# Substitutions in an antibody Fv directed at Chlorovirus glutaredoxin

The target was Chlorovirus glutaredoxin: MSFKLFVRPGCPYSTKAKRELTKHGKKYISVSCKDVDDLKAKLKEHKLRIPKVLTFPRVYNGSRLIGGCDDLVKHLRK

The starting Fv, numbered sequentially along each chain, was: VH: QVQLVQSGAEVKKPGASVKVSCKAFGYKFTDYDIHWVRQAPGQGLEWVGWIIISNGRTRYAQKFQGRVTMTRDTSISTAYMELSRLRSDDTAVYYCARENAFGLRGFDSWGQGTMVTVSS VL: DIQMTQSPSSVSASVGDRVTIACQASQYISFGLNWYQQRPGKAPQLLIYAASKLQSGVPSRFSGSGSGTDFTLTINSLQPEDFATYYCQQDIGLYFTFGGGTKLEIK

Co-folded model of the target and the binder:
């Protein structure tokens, strides 16, 4: 399974999420989004369900929503 | 109450190895990562590497790759840095510092430092 | 690796002065910049994280600003305890790096 990160440029938690995946040796694809509307469009392009929480970053493992940066940190340290 | 306590000063000859310990107090050790930072006399701070306490994964600055090993023992809340094939220019104070796994918080607690002197 | 360049390397100032220290990254690092103070013979202490956020217990006369590649630490109304060396540090790259330091001395 591969991680997909939907990120906004300049967002510190989007930057942290990328770093956490790298620190844990996880491969990922980063998708840059301008705003929430662009996030929705790019989630549809990647055939991913639009989550109730539409903030950055949004992190998926395959089709499974992990959540935001702190959710990812918790997931990686299980 | 948070504290990082390091092992005492070491004097070593060129070619030897040194292992510095860093014992954590007053927080959940596995919620943080440990970084090692050194400072040669009269010089600036130099990042050596990090260890993820929860799983033991490491990353080292390229100049130390192949000479440094970072480990931890979570049962005694202690991190270690071992530097091998010592040279005179490895003479420095070696600090451990913690980084919170959550958020973006910098190195918010530092050990007192361990002087390592390499001389013939 | 991301290179961090501090300027000036040293500055002389008087108690009550305002001092500005600059830090420049060789690559875009967003907000991923921290500032540390090191008093002589002591371990570094965190002052500012995420470019502009004040660490708990740090006096409000310290402030950080900047984003991207250009960052500034400002000390308003210097106190005697502020005479120390200041380091910036990036935490965005795979390898963390520090600036060369700025020594703040009593004039």
């Amino acid at each position: 399974m591969s991680f997909k990160l939907f990120v906004r440029p300049g967002c510190p938690y989007s930057t942290k999420a990328k770093r956490e995946l790298t620190k844990h040796g996880k491969k990922y694809i980063s998708v840059s989004c301008k705003d929430v509307d662009d996030l929705k469009a790019k989630l549809k392009e990647h055939k991913l369900r639009i989550p109730k929480v539409l903030t950055f970053p949004r992190v998926y493992n395959g089709s499974r929503l992990i959540g935001g940066c702190d959710d990812l940190v918790k997931h990686l340290r299980k | 109450q948070v504290q990082l306590v390091q092992s005492g000063a070491e004097v070593k000859k060129p070619g030897a190895s040194v292992k510095v310990s860093c014992k954590a107090f007053g927080y959940k050790f596995t919620d943080y990562d440990i970084h090692w930072v050194r400072q040669a006399p009269g010089q600036g701070l130099e990042w050596v590497g990090w260890i993820i306490i929860s799983n033991g994964r490491t990353r080292y600055a390229q100049k130390f790759q192949g000479r440094v090993t970072m480990t931890r023992d979570t049962s005694i809340s202690t991190a270690y840095m071992e530097l091998s094939r010592l040279r005179s220019d490895d003479t420095a104070v070696y600090y451990c510092a913690r980084e919170n796994a959550f958020g973006l918080r910098g190195f918010d607690s530092w050990g007192q430092g361990t002087m390592v002197t390499v001389s013939s | 690796d991301i290179q961090m360049t501090q300027s000036p390397s040293s500055v002389s100032a008087s108690v009550g002065d305002r001092v500005t220290i600059a830090c420049q990254a060789s690559q875009y690092i967003s907000f991923g910049l921290n500032w540390y103070q090191q008093r002589p013979g002591k371990a570094p202490q965190l002052l500012i994280y995420a470019a502009s956020k004040l660490q708990s217990g740090v006096p409000s006369r310290f402030s950080g600003s900047g984003s991207g590649t250009d960052f500034t630490l400002t000390i308003n109304s210097l106190q005697p305890e502020d005479f120390a060396t200041y380091y910036c540090q990036q935490d965005i790259g795979l390898y963390f790096t520090f600036g060369g330091g700025t020594k703040l001395e009593i004039k």

All structures and outcomes were computed rather than measured, so every effect on binding is a prediction.

## 1. Heavy-chain L104Q + light-chain D91W

Heavy-chain L104Q + light-chain D91W was strongly disfavored by the calculation relative to the start. L104 in CDR-H3 had rested against target P12 and K16, and D91 in CDR-L3 had made a backbone hydrogen bond to target R19. The mutant could not be placed reliably, perhaps through lost hydrophobic packing, added bulk or both.

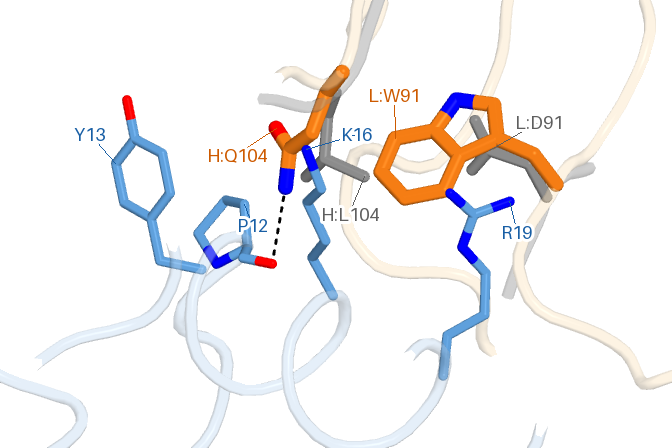
Heavy-chain L104Q + light-chain D91W near target P12, Y13, K16 and R19, with old side chains gray, new ones orange and target residues blue. These views use one predicted model apiece and draw its polar contacts as dashes; the description keeps to bonds found in a majority of the models.

## 2. Heavy-chain A101D

Heavy-chain A101D underperformed the start in silico. The CDR-H3 alanine had touched target R77 and hydrogen-bonded through its backbone to target K16. Despite these basic neighbors, aspartate gave no dependable pose, suggesting that the site suited a nonpolar group.

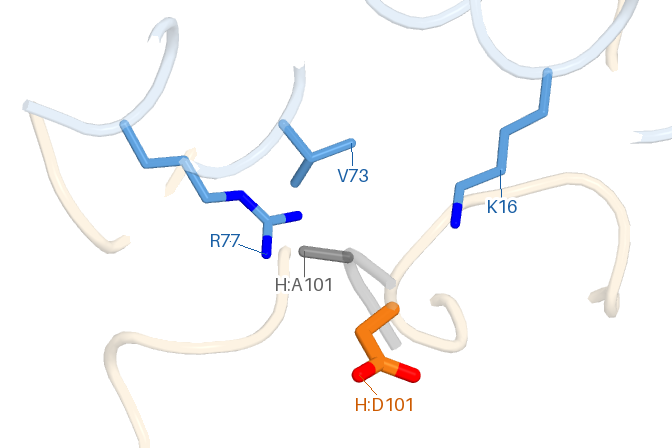
Heavy-chain A101D with target K16, V73 and R77.

## 3. Light-chain L94I

Light-chain L94I performed about as well as the start and was not retained. In CDR-L3, leucine had lacked a consistent partner, whereas its isomer reached target T22, apparently to little effect.

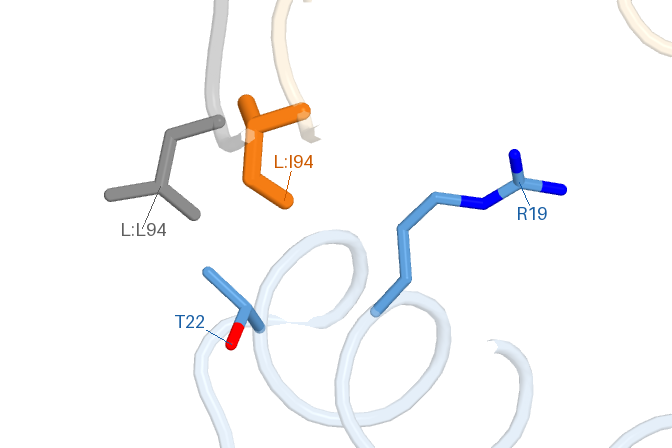
Light-chain L94I with target R19 and T22.

## 4. Light-chain F31L + Y95P

The calculation disfavored light-chain F31L + Y95P. F31 in CDR-L1 had lain against target P12, while Y95 in CDR-L3 had made no lasting contact. The mutant's placement was uncertain. Proline may have distorted CDR-L3, although this pair did not separate the two effects.

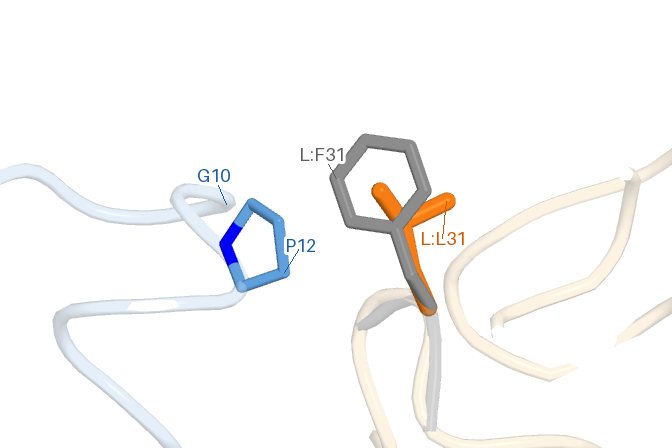
Light-chain F31L, overlaid on the earlier pose, with target G10 and P12.

## 5. Heavy-chain N100Q

Heavy-chain N100Q underperformed in silico. N100 in CDR-H3 had only grazed target K16, yet lengthening its amide side chain left no reliable pose. The contacts did not explain this result.

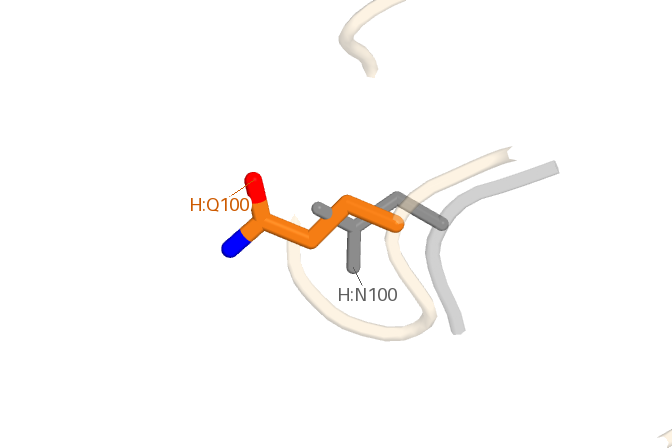
Heavy-chain N100Q, with no target residue close enough to draw.

## 6. Heavy-chain D33Q

Heavy-chain D33Q was heavily disfavored. D33 in CDR-H1 had formed salt bridges with target K23 and R77, while lying near the like charge of target E20. Neutral glutamine gave no trustworthy complex, so the bridges probably mattered more than any repulsion.

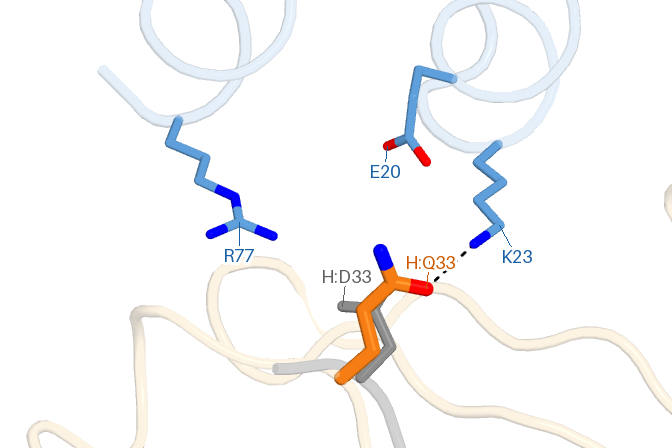
Heavy-chain D33Q with target E20, K23 and R77.

## 7. Heavy-chain R57E + A101V

Heavy-chain R57E + A101V outperformed the start in silico and became the running best. In CDR-H2, E57 hydrogen-bonded to target H24, against which arginine had merely rested. V101 kept the packing against target R77, and its backbone hydrogen bond moved there from target K16.

The pose shifted: heavy-chain I52 traded target K23 for R77, heavy-chain R59 hydrogen-bonded to the target K23 backbone, and heavy-chain L104 reached target T15. Heavy-chain D33 moved clear of target E20, while heavy-chain F102 lost target K74. An acid plausibly suited this basic surface, and valine offered more nonpolar area, but neither could be credited alone.

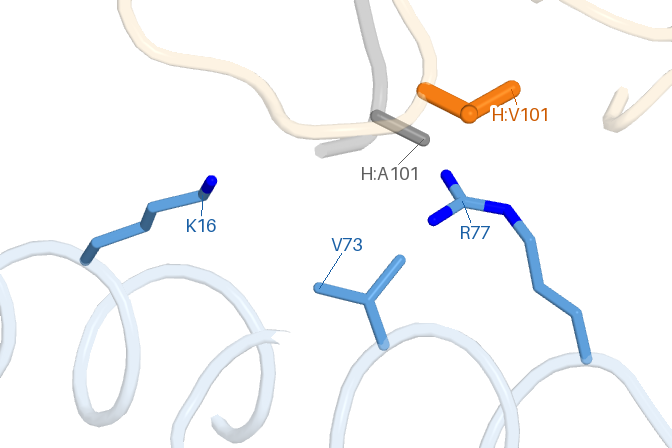
Heavy-chain A101V with target K16, V73 and R77.

## 8. Heavy-chain S54M + E99Y

Against the new running best, heavy-chain S54M + E99Y underperformed by a wide margin. S54 in CDR-H2 had only brushed target R77, whereas E99 in CDR-H3 had formed salt bridges with target R19 and K23. No dependable pose remained. The lost charge was the likelier cause, though it was not isolated.

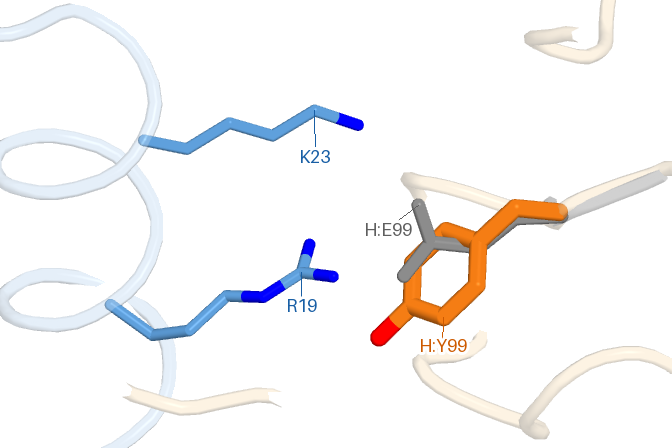
Heavy-chain E99Y, overlaid on the earlier pose, with target R19 and K23.

## 9. Heavy-chain W50D

The calculation strongly disfavored heavy-chain W50D. The CDR-H2 tryptophan had lain against target K23, and aspartate left the complex ill-defined. A broad ring alongside the lysine's hydrocarbon stem seemingly offered more than another negative charge.

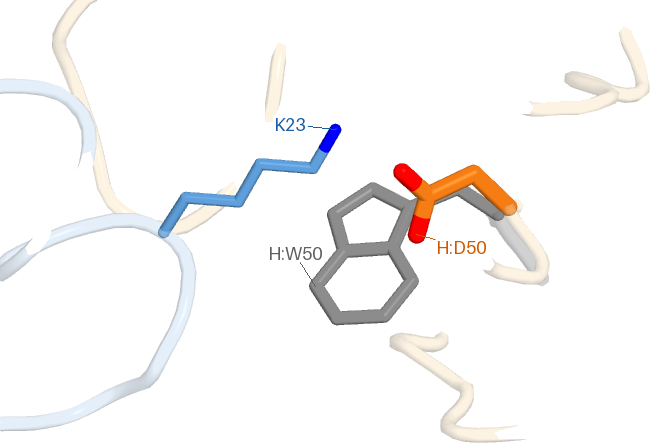
Heavy-chain W50D, overlaid on the earlier pose, with target K23.

## 10. Heavy-chain E99R + light-chain S30T

Heavy-chain E99R + light-chain S30T greatly underperformed in silico. S30 in CDR-L1 had scarcely met target T15, but E99R put a positive charge where glutamate had paired with target R19 and K23. The mutant had no reliable pose. As in mutant 8, a need for the acid was plausible but confounded by a second substitution.

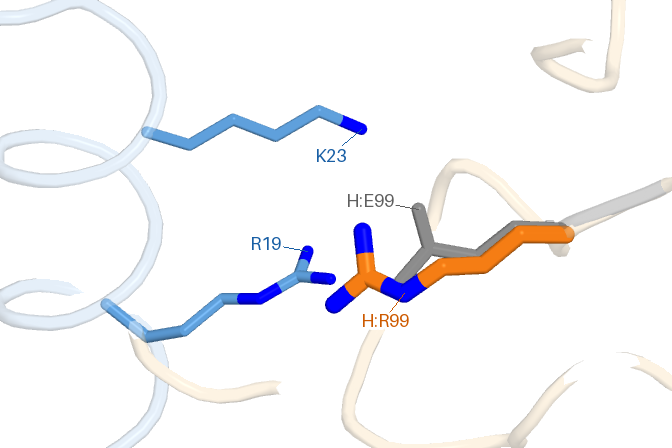
Heavy-chain E99R, overlaid on the earlier pose, with target R19 and K23.

## 11. Light-chain G32F

Light-chain G32F was strongly favored by the calculation and was carried forward. The CDR-L1 glycine had made no consistent contact, whereas phenylalanine packed against target P12, T15 and K16, probably covering nonpolar surface that had gone unused.

The pose shifted again. Heavy-chain I52 left target R77 for K23 and H24, and heavy-chain S54 settled against target R77. The hydrogen bonds from heavy-chain E57 and R59 disappeared, so the gain did not require them.

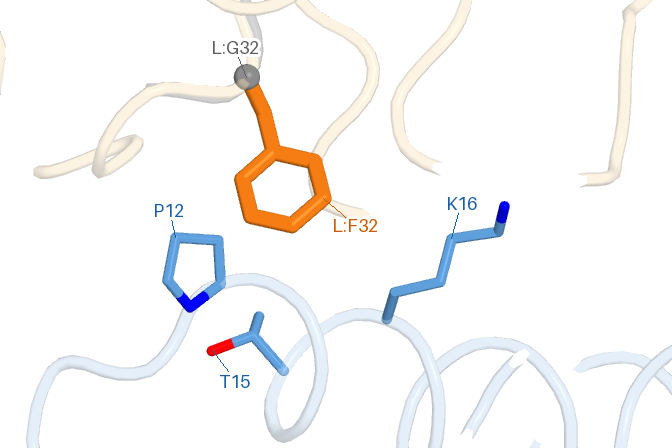
Light-chain G32F with target P12, T15 and K16, the old binder overlaid on the new pose.

## 12. Light-chain G93K

The calculation was essentially indifferent to light-chain G93K, which was not kept. Like glycine, lysine at this CDR-L3 position only skimmed target R19. Neighboring light-chain L94 gained contacts with target R19 and T22, without evident benefit.

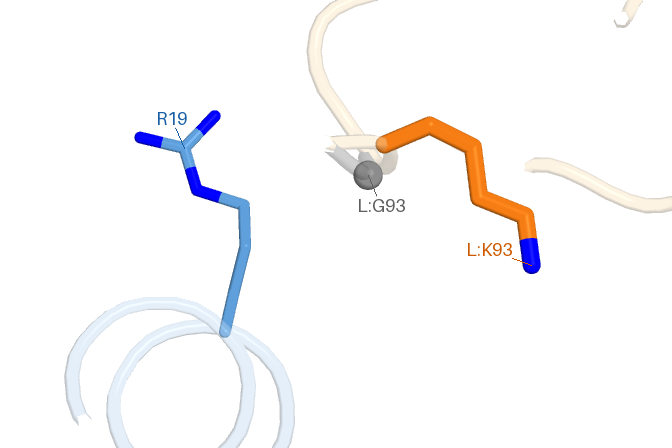
Light-chain G93K with target R19.

## 13. Heavy-chain V101W

Heavy-chain V101W was sharply disfavored. Valine had fitted against target V73 and R77, with its backbone again bonded to target K16, whereas tryptophan yielded no credible pose. Taken with A101D, this suggested a nonpolar site with limited room.

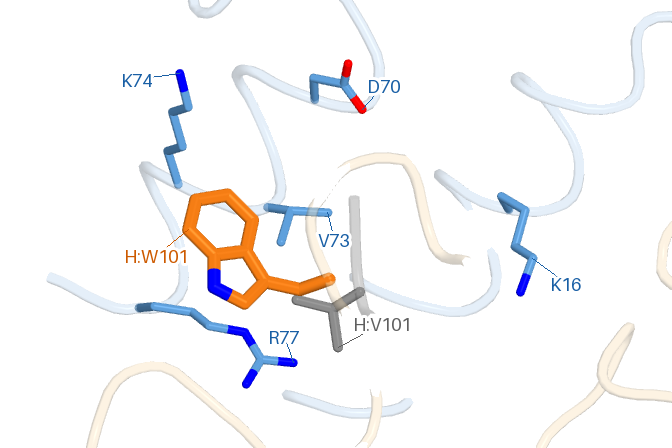
Heavy-chain V101W with target K16, D70, V73, K74 and R77.

## 14. Heavy-chain S54P

Heavy-chain S54P underperformed the running best. Proline preserved serine's contact with target R77, which also gained backbone hydrogen bonds from heavy-chain T30 and Y32. However, heavy-chain E99 lost its salt bridge to target K23, which may have outweighed those additions.

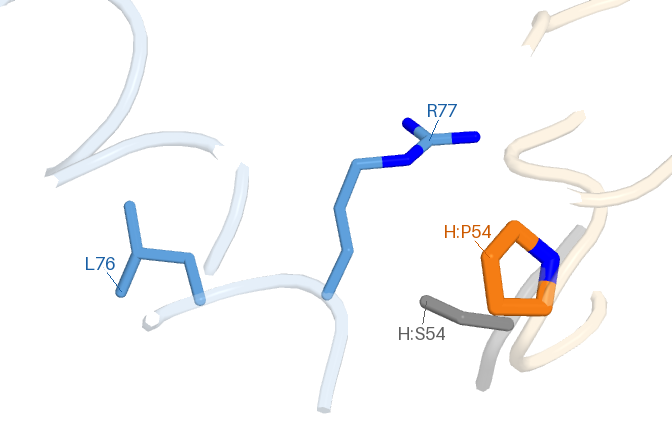
Heavy-chain S54P with target L76 and R77.

## 15. Heavy-chain D31E

The calculation heavily disfavored heavy-chain D31E. Aspartate in CDR-H1 had marginal contact with target R77, and the longer glutamate found no regular partner. So small a change in contacts did not account for so large an effect.

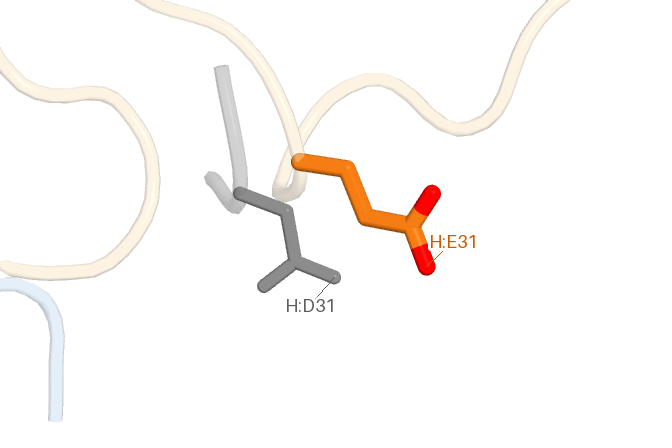
Heavy-chain D31E, with no target residue near enough to show.

## 16. Light-chain F31L

Light-chain F31L outperformed the running best in silico and was retained. Phenylalanine by now only grazed target P12, while leucine packed against it, perhaps fitting more easily beside light-chain F32. The same substitution had been disfavored in mutant 4, but there it accompanied Y95P in a different background.

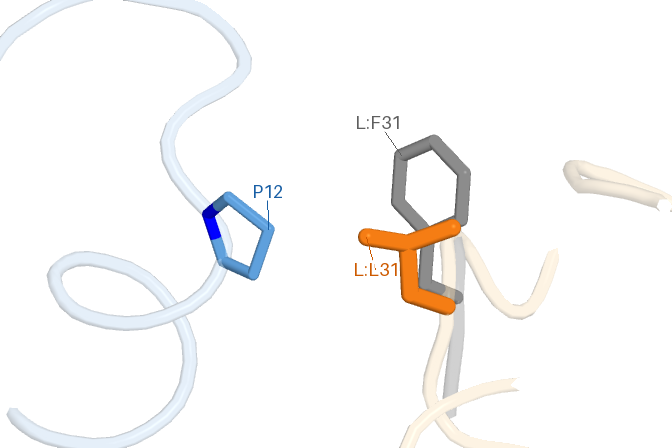
Light-chain F31L with target P12.

## 17. Light-chain G93Q + L94D

Light-chain G93Q + L94D was disfavored by the calculation. Position 93 still only brushed target R19, and D94 lay against target K23, as leucine had in the running best. Aspartate gained no salt bridge to offset its polarity, but the unchanged contacts left the cause unresolved.

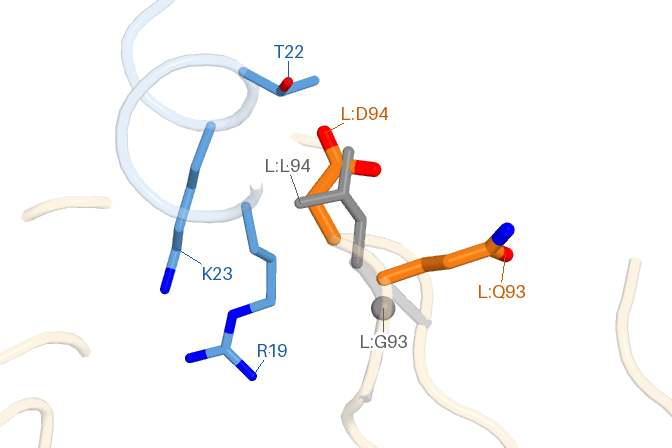
Light-chain G93Q + L94D with target R19, T22 and K23.

## 18. Heavy-chain F102K

Heavy-chain F102K underperformed in silico. The CDR-H3 phenylalanine had covered target D70, V73 and K74, whereas lysine made only glancing contact with target K16 and D70. A flexible cation was apparently a poor replacement for a ring on this helix.

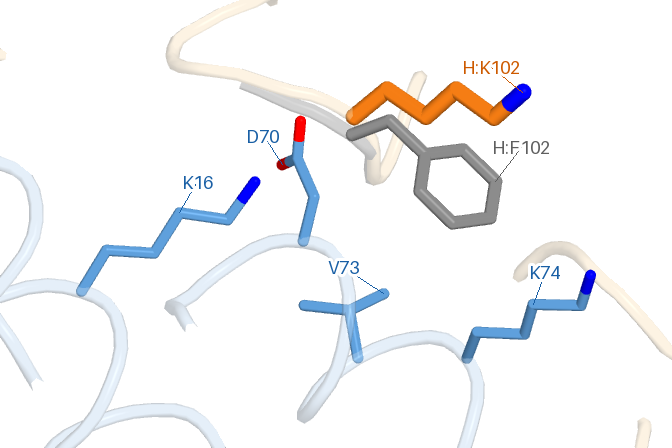
Heavy-chain F102K with target K16, D70, V73 and K74.

## The resulting design and the target's preferences

Mutant 16 was the overall best and far outperformed the start in silico, with a confidently predicted interface. It carried heavy-chain R57E + A101V and light-chain F31L + G32F.

Its sequence was: VH: QVQLVQSGAEVKKPGASVKVSCKAFGYKFTDYDIHWVRQAPGQGLEWVGWIIISNGETRYAQKFQGRVTMTRDTSISTAYMELSRLRSDDTAVYYCARENVFGLRGFDSWGQGTMVTVSS VL: DIQMTQSPSSVSASVGDRVTIACQASQYISLFLNWYQQRPGKAPQLLIYAASKLQSGVPSRFSGSGSGTDFTLTINSLQPEDFATYYCQQDIGLYFTFGGGTKLEIK

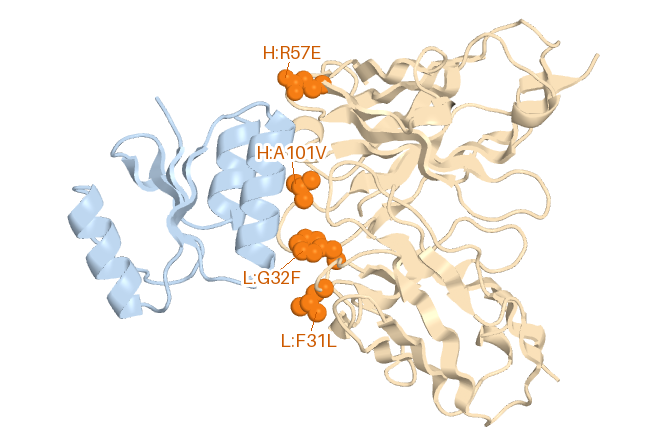
The final complex, with the target pale blue, the binder pale orange and side chains differing from the start as orange spheres.

The predictions favored acids at heavy-chain 33 and 99, which together paired with target R19, K23 and R77. Around them they favored nonpolar packing: aromatic heavy-chain W50 against target K23, aromatic heavy-chain F102 across target D70, V73 and K74, and a compact residue such as valine at heavy-chain 101. Near target P12 and K16, the preferred design had a ring at light-chain 32 and leucines at light-chain 31 and heavy-chain 104.

The predictions argued against removing either bridging acid, placing a bulky ring at heavy-chain 101, or swapping a packing residue for a charged one merely because an opposite charge lay nearby. They also favored leaving heavy-chain D31, S54 and N100 unchanged, since even modest substitutions there were costly.